The binder covered a stretch of strand and loop on translation initiation factor 1A from Haloarcula marismortui, where lysines and arginines surround several hydrophobic side chains and an accessible strand edge. It was a minibinder of 92 residues whose fourth strand paired with that edge, with its first helix lying alongside.

Target sequence: MSDNDSRKNLRMPEEDEVFAVVMDMLGANRVKVRCMDGVERTARIPGKMQKRIWIREDDVVLVEPWDWQDEKADITWRYEKQDADQLREEGHIQE

Starting binder sequence: QIREYRDGNNLWYSFELGPFDEDAPGIEEDIEELMEEMLELAEAGDIEAAFEAALRFRRRNPGSTSYLTANIVRDEDGEYNVNLITRRIRSR

Co-folded model of the target and the binder:
Amino acid sequence: MSDNDSRKNLRMPEEDEVFAVVMDMLGANRVKVRCMDGVERTARIPGKMQKRIWIREDDVVLVEPWDWQDEKADITWRYEKQDADQLREEGHIQE
Amino acid sequence: QIREYRDGNNLWYSFELGPFDEDAPGIEEDIEELMEEMLELAEAGDIEAAFEAALRFRRRNPGSTSYLTANIVRDEDGEYNVNLITRRIRSR
């Protein structure tokens, strides 16, 4: 029986954040993301968000769109596979 | 080979390691071990040794499913972070 780890502290978007899926790597610290608000964005991988992360195509992330360039964003969180799978099961991520 | 640049207030060290097999059995554990080693070496002040560990990892994981880029980031507080980025290799 799976335990309820996903209910304990699954990070949800803050007010300025949206769920997104990594679609392609653009080089350097830039990735193309498909956001659940319907916008494709170029997202920056900031240097300080998680201590050790491996970013791959199809990862589920949170992004914060830039205030004055809505087609750009910063990645603010990368979900582990188990958490990403739960988000998909719960309908937060449209494929 | 090691590219050094700033992005905001963070200092990035970046190295494109080239192709490897992202789908090899046990790769997720091996990647986690690599990142732990890279972080320890960076925190000890030895950025070159950290990337040498990444090169040894690539040699132990030959293949051509994906390109691997390794990054070590030093934030403005002096704390280190490691991120690995992989991109699937596609035919043209």

All structures and effects on binding described here were a model's predictions, presumably reasonable but never measured. Each mutant was made from the best design so far, called the template, and compared with it. Target residues are labelled as such, and all others belong to the binder.

Were N9D, L84M and T86S adopted, the prediction ran, the target would be held more tightly. Loop position 9 had no lasting contact before or after. On the fourth strand, M84 and S86 preserved the backbone pairing, and serine kept threonine's hydrogen bond to target W54 while giving up its packing there. I27 in the first helix now reached that ring. A flexible methionine and a smaller serine may have let the ring settle differently, though no substitution was tested alone. This mutant became the template.

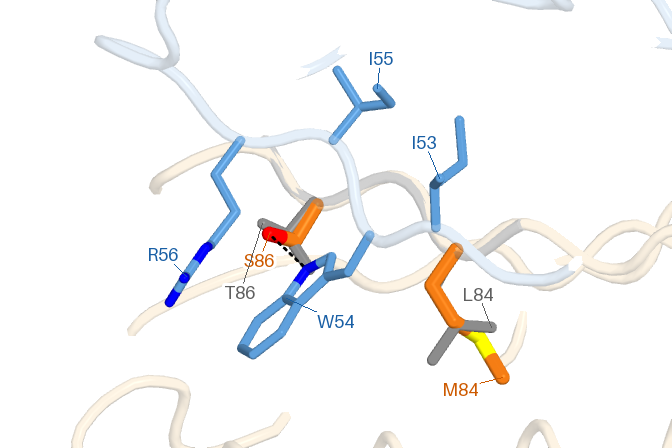
T86S and L84M beside target I53, W54, I55 and R56, with old side chains in gray, new ones in orange and target residues in blue. The close-ups each come from a single predicted structure, whose polar contacts are dashed; only those that persist from model to model count as bonds in the text.

Due to Y5A, N10S and S86L, the predicted interaction was severely undermined. Alanine lost the first strand's light touch on target A28 and N29, and S10 on the second strand only grazed target G47 and K48. L86 packed against target W54 and R56, but E22 stopped packing on both and I27 left the tryptophan, suggesting that leucine displaced useful neighbours.

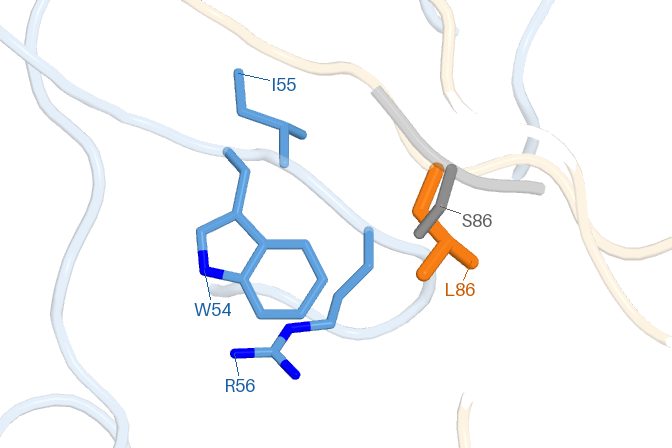
S86L beside target W54, I55 and R56.

The mutant with N10Y, M35L, V82I and S86L, modelled with the target, was seemingly a weaker binder. Y10 added packing on target K48, L35 in the helix exchanged target I53 for W54, and I82 kept its backbone bonds. L86 again lay against target W54 and R56. Meanwhile D7 on the first strand lost target N29 and R44, which may have outweighed the added packing.

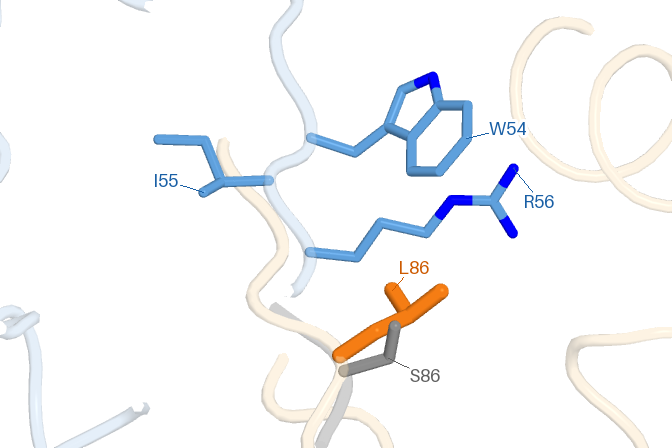
Position 86, changed from serine to leucine, with target W54, I55 and R56.

With I31W, E36S and R87V, computed binding fell far short of the template's. The large W31 spread from the helix across target R52, I53 and W54, and V87 still touched target M25. S36, however, offered target R52 only a hydrogen bond where glutamate had made a salt bridge, and M35 lost target I53. Lost charge pairing and crowding were both plausible causes.

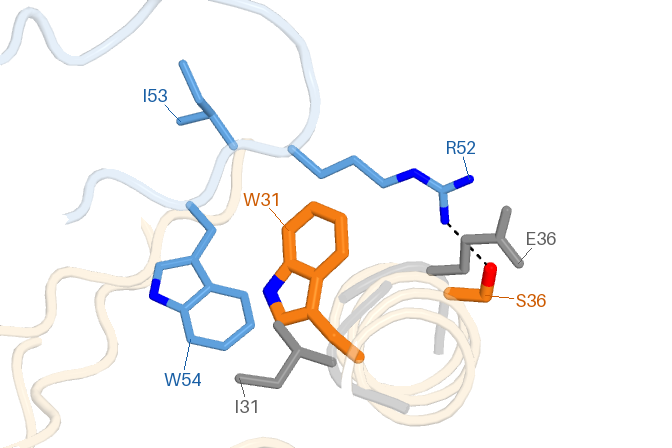
I31W and E36S with target R52, I53 and W54.

Carrying G26D, E32K, V73W and M84I, the binder was expected to attach much less firmly. D26 stayed clear of the target, and I84 retained methionine's contacts. Reversing the charge at helix position 32 traded a salt bridge with target R52 for one with target E80. On the third strand, W73 reached target N29, while D7 lost its polar contacts and W12 lost target I45, perhaps through crowding by the new ring.

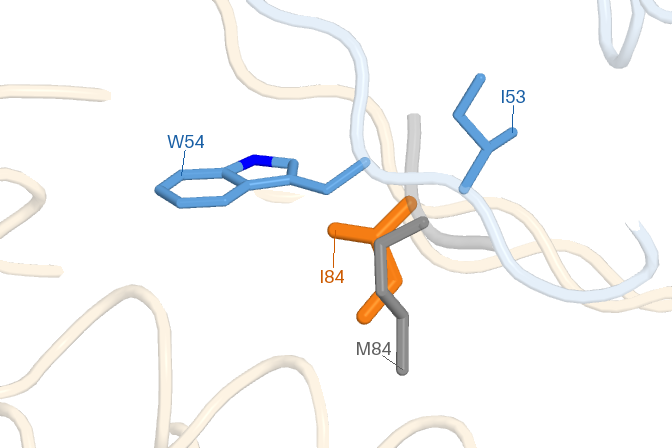
M84I next to target I53 and W54.

The M35I mutant's engagement with the target was predicted to fade sharply. Methionine had extended from the helix onto target R52 and I53. Isoleucine branches close to the backbone and may fit that space poorly, but the model could not place this mutant reliably, so there were no new contacts to interpret.

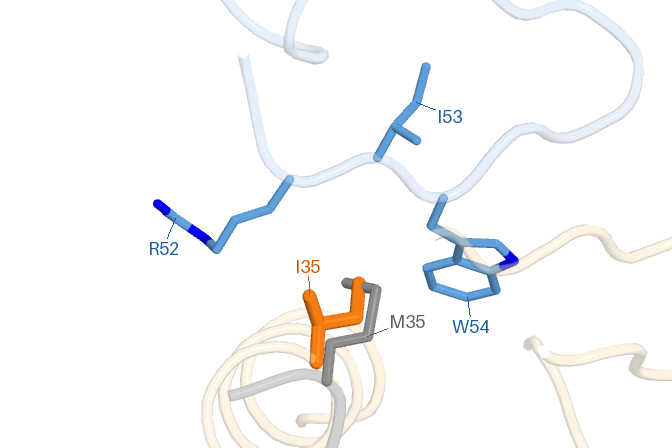
M35I with target R52, I53 and W54.

Were N10H adopted, the target was expected to be held about as tightly as before. Histidine packed on target K48 as well as G47, and Y5 gained contacts with target A28 and N29. Salt bridges from E79 to target K51 and from R90 to target E57 disappeared, as did a hydrogen bond from N81. The gains and losses apparently cancelled, and the template was kept.

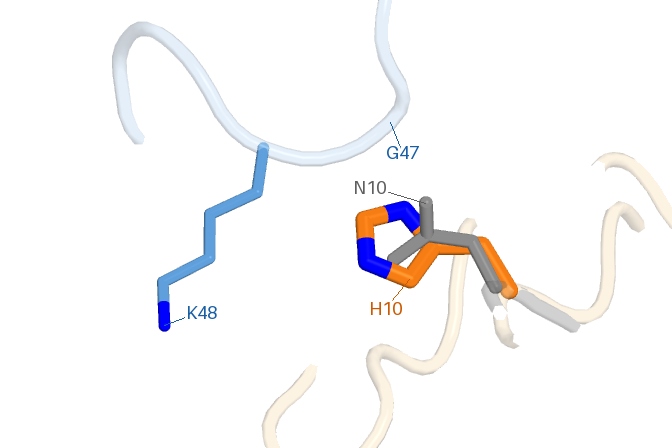
N10H beside target G47 and K48.

Due to N10I, the modelled interaction was weakened. Isoleucine rested on target G47 just as asparagine had, but nearby D7 lost its hydrogen bond to target N29 and its salt bridge with target R44. A single substitution could thus keep its own contact and still, it seemed, do harm through a neighbour.

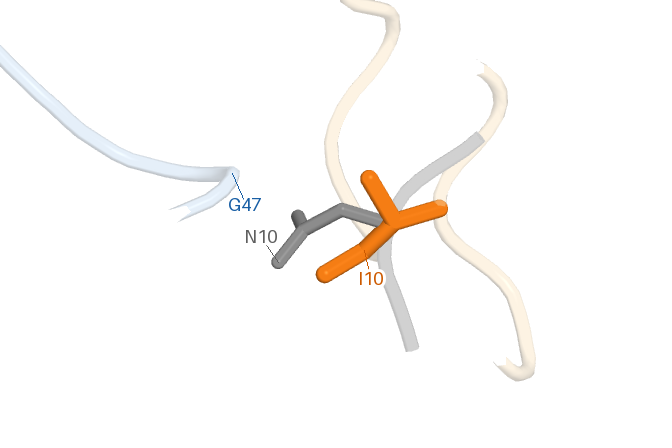
N10I beside target G47.

Modelled in the complex, the Y80W mutant appeared to be a stronger binder. Both residues at this fourth-strand position made a backbone hydrogen bond to target K51, so the contacts did not explain the gain. The larger ring may have steadied the binder's own strand. W80 was carried forward into the template.

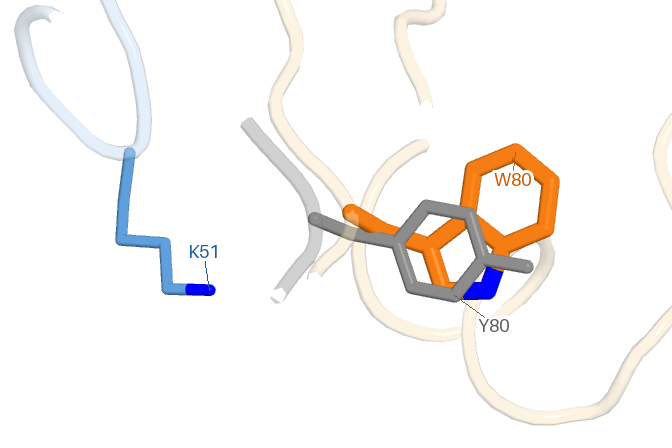
Y80W with target K51.

The mutant combining D7L, V82Q and R88A greatly underperformed the template in predicted binding. D7 had formed salt bridges with target R30 and R44 and a hydrogen bond with target N29, whereas uncharged leucine merely leaned on the asparagine. Q82 maintained the strand pairing, A88 nearly let go of target E57, and W12 lost target N29 and I45. Removing an acid from beside two arginines was a likely contributor.

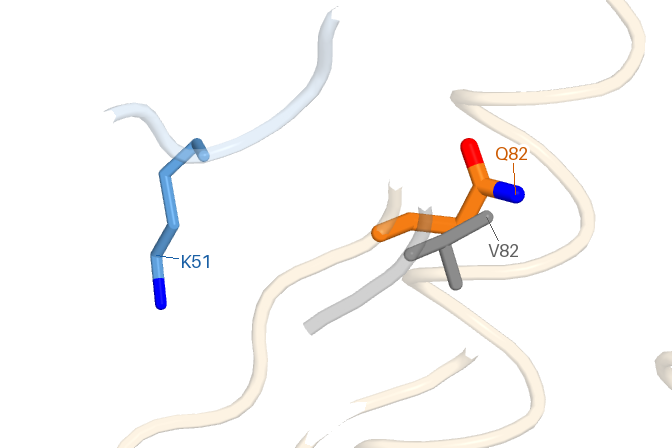
V82Q next to target K51.

Carrying N81H, the binder was predicted to attach with much the same firmness. On the fourth strand, a hydrogen bond to the backbone of target G47 gave way to ring packing against target G47, K48 and K51. E76 also replaced D77 as a salt-bridge partner of target K48. It looked like an even exchange, and N81 stayed.

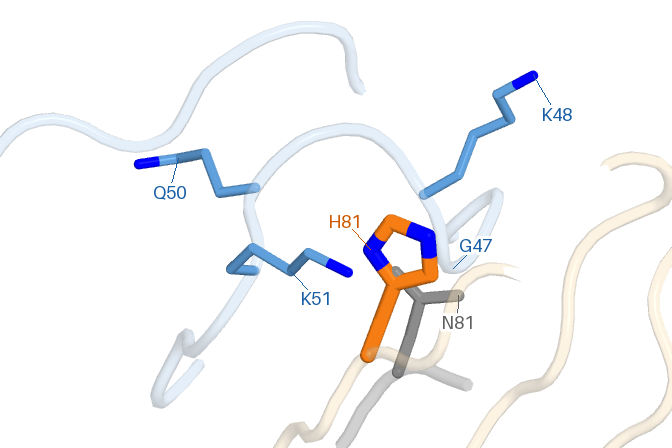
N81H among target G47, K48, Q50 and K51.

With N10Q, N83F and S86T, computed engagement dropped steeply. Yet each residue added contacts: Q10 hydrogen bonded to target G47, F83 reached beyond target I53 to I45 and G47, and T86 packed on target W54. R90 lost its salt bridge with target E57, but that hardly explained so large a drop. Phenylalanine may have been too bulky for the middle of the paired strand.

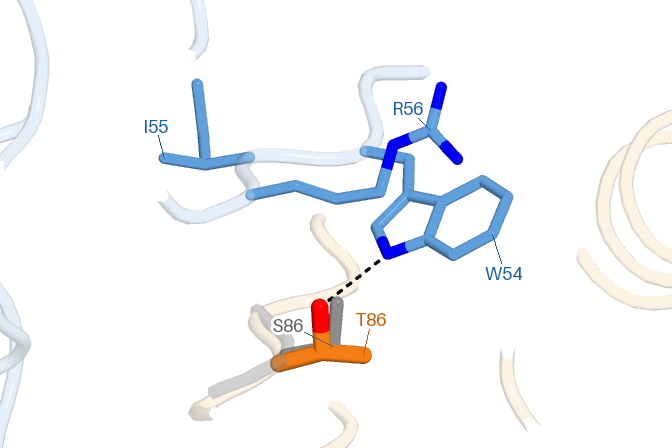
S86T beside target W54, I55 and R56.

Had Y5F, W12F and I85G been adopted, the model suggested, the target would have been held far more weakly. F5 preserved the contact with target A28, but the smaller ring at second-strand position 12 no longer reached target I45 or G47. Glycine removed the side chain that had covered target M25 and I45, and it generally makes strands less stable. Together these probably left a hydrophobic patch poorly covered.

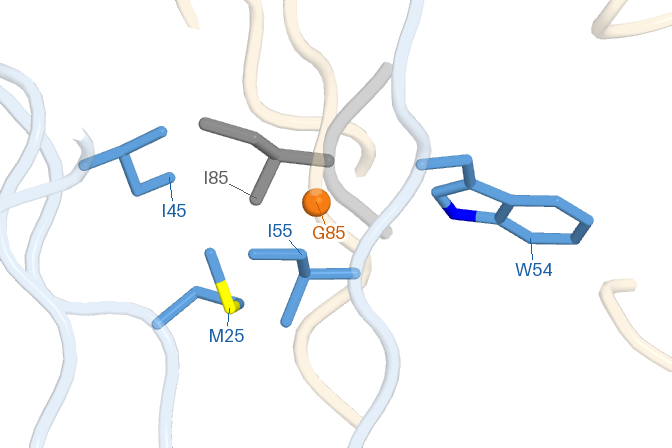
I85G with target M25, I45, W54 and I55.

Owing to Y5I, D7W and N81D, the computed interaction was greatly undermined. I5 scarcely reached target A28. W7 lay against target N29 and R44 but lacked aspartate's hydrogen bond and salt bridges, again suggesting that packing could not replace charge here. D81 bonded to the backbone of target R52 instead of G47, and L39 in the helix lost target K51 and R52.

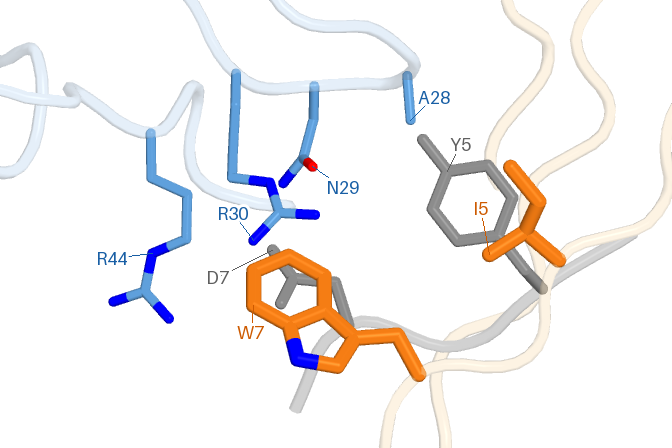
D7W and Y5I with target A28, N29, R30 and R44.

The mutant with I31M, V73D and R87Y was, as modelled, a much weaker binder. M31 still met target W54 and Y87 still met target M25, but D73 only brushed target G47, where valine had packed. D7 also lost its hydrogen bond and both salt bridges. A carboxylate is costly to shield from water and may have unsettled this corner of the interface.

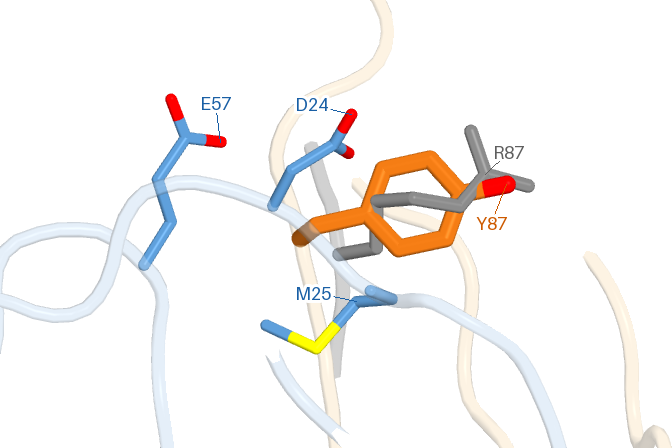
R87Y near target D24, M25 and E57.

With W80L, M84F and S86T, predicted binding slightly trailed the template's. All three fourth-strand positions kept their backbone bonds, and T86 added packing on target W54, so the contacts offered no clear cause. Giving up the previously helpful W80 may have been enough. The mildness of the decline also hinted that S86T alone had not caused the steep drop seen alongside N10Q and N83F.

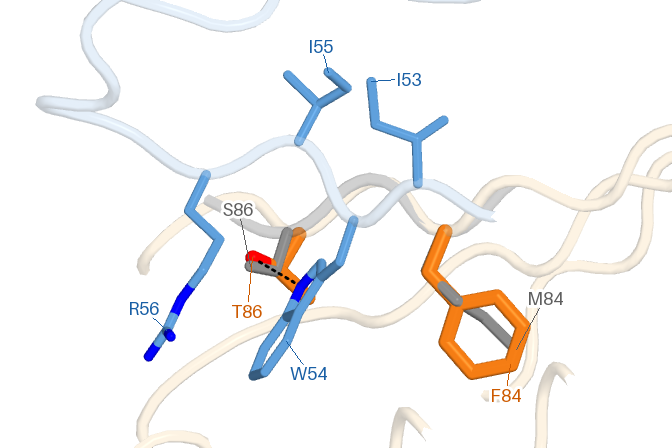
S86T and M84F beside target I53, W54, I55 and R56.

Carrying Y5E, E32Q, M35L and N83F, the binder was expected to attach far less firmly. E5 lost target A28, and neutral Q32 gave up the salt bridge with target R52. L35 kept methionine's partners and F83 added target I45, but D7 was parted from target N29, R30 and R44. Polar losses in two regions probably mattered, though the blame could not be divided.

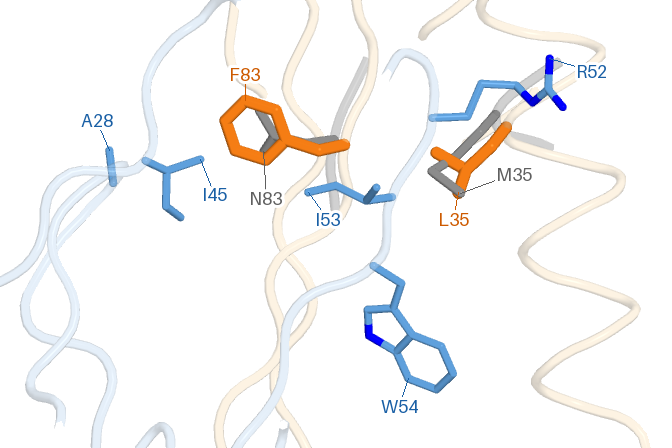
M35L and N83F with target A28, I45, R52, I53 and W54.

With F15I, P19L, T65D and N83I, engagement was predicted to intensify. Positions 15 and 19 on the second strand and 65 in a loop had no persistent target contact before or after. I83 packed against target I45, G47 and I53, where asparagine had met only the last. Phenylalanine had reached the same residues in a losing mutant, so isoleucine's compact, strand-favoring shape may have fitted better, although its companions could have helped through the fold. All four entered the template.

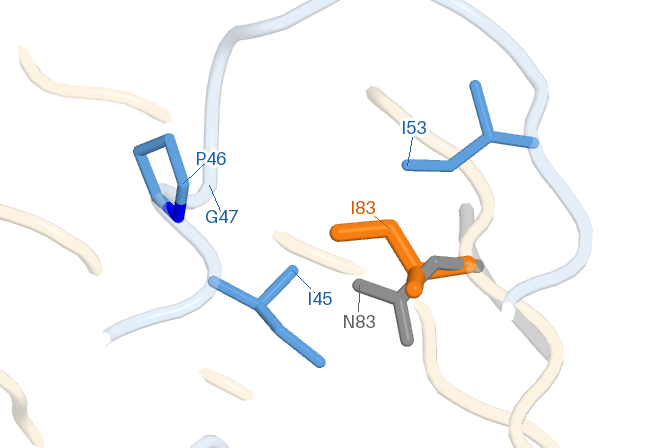
N83I among target I45, P46, G47 and I53.

Were E22S, E79Q and V82Q adopted, the predicted hold on the target would be about equal. S22 in a loop and Q79 on the fourth strand gave up salt bridges with target R56 and K51 respectively, while R88 gained bridges to target E57 and D58, perhaps in compensation. Q82 kept its backbone bonds, and its tolerance here pointed toward D7L or R88A as the cause of the earlier decline. The template was retained.

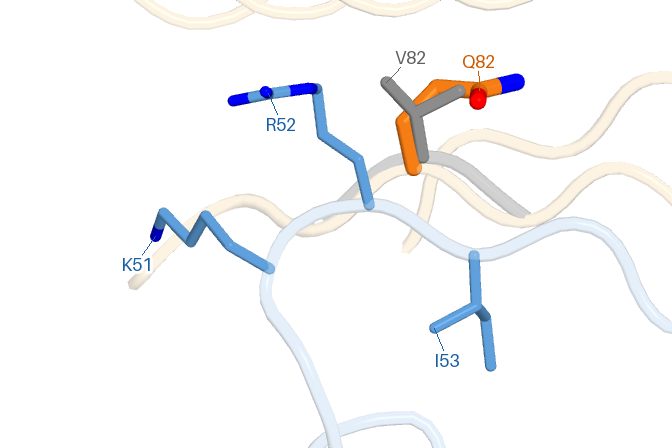
V82Q beside target K51, R52 and I53.

The best design overall carried N9D, F15I, P19L, T65D, Y80W, N83I, L84M and T86S. It was predicted to bind far better than the starting design, and its interface was modelled with confidence.

Final binder sequence: QIREYRDGDNLWYSIELGLFDEDAPGIEEDIEELMEEMLELAEAGDIEAAFEAALRFRRRNPGSDSYLTANIVRDEDGEWNVIMISRRIRSR

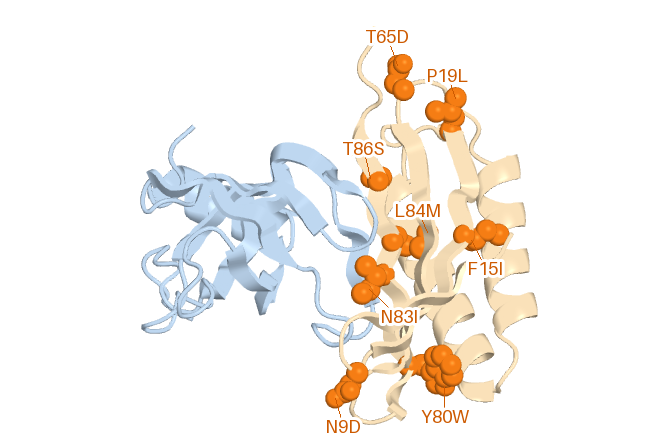
The whole final complex, with the target in pale blue, the binder in pale orange and side chains that differ from the start as orange spheres.

The predictions favored a binder whose fourth strand paired with target K51, I53 and I55 through the backbone of positions 82, 84 and 86. Many poorer mutants kept that pairing, so side chains mattered too. The preferred strand had compact hydrophobic residues at 83 and 85 over target M25, I45 and I53, with methionine at 84 and a small hydrogen-bonding serine at 86 beside target W54. It also had tryptophan at 80, the only improvement shown by a lone substitution.

Around that strand, the predictions favored aspartate at 7 facing target N29, R30 and R44, and every mutant that lost its polar contacts fared worse. They also favored a large aromatic at 12, a small hydrophobic residue at 73, and a helix offering isoleucines at 27 and 31 to target W54, with methionine at 35 and acids near target R52. Salt bridges from 22 and 79 appeared more negotiable. The clearest things to avoid were isoleucine at 35 or 10. Less certainly, because the substitutions came in groups, the predictions discouraged bulky rings at 31, 73 and 83, leucine at 86, glycine at 85, and loss of the negative charge at 7, 32 or 36.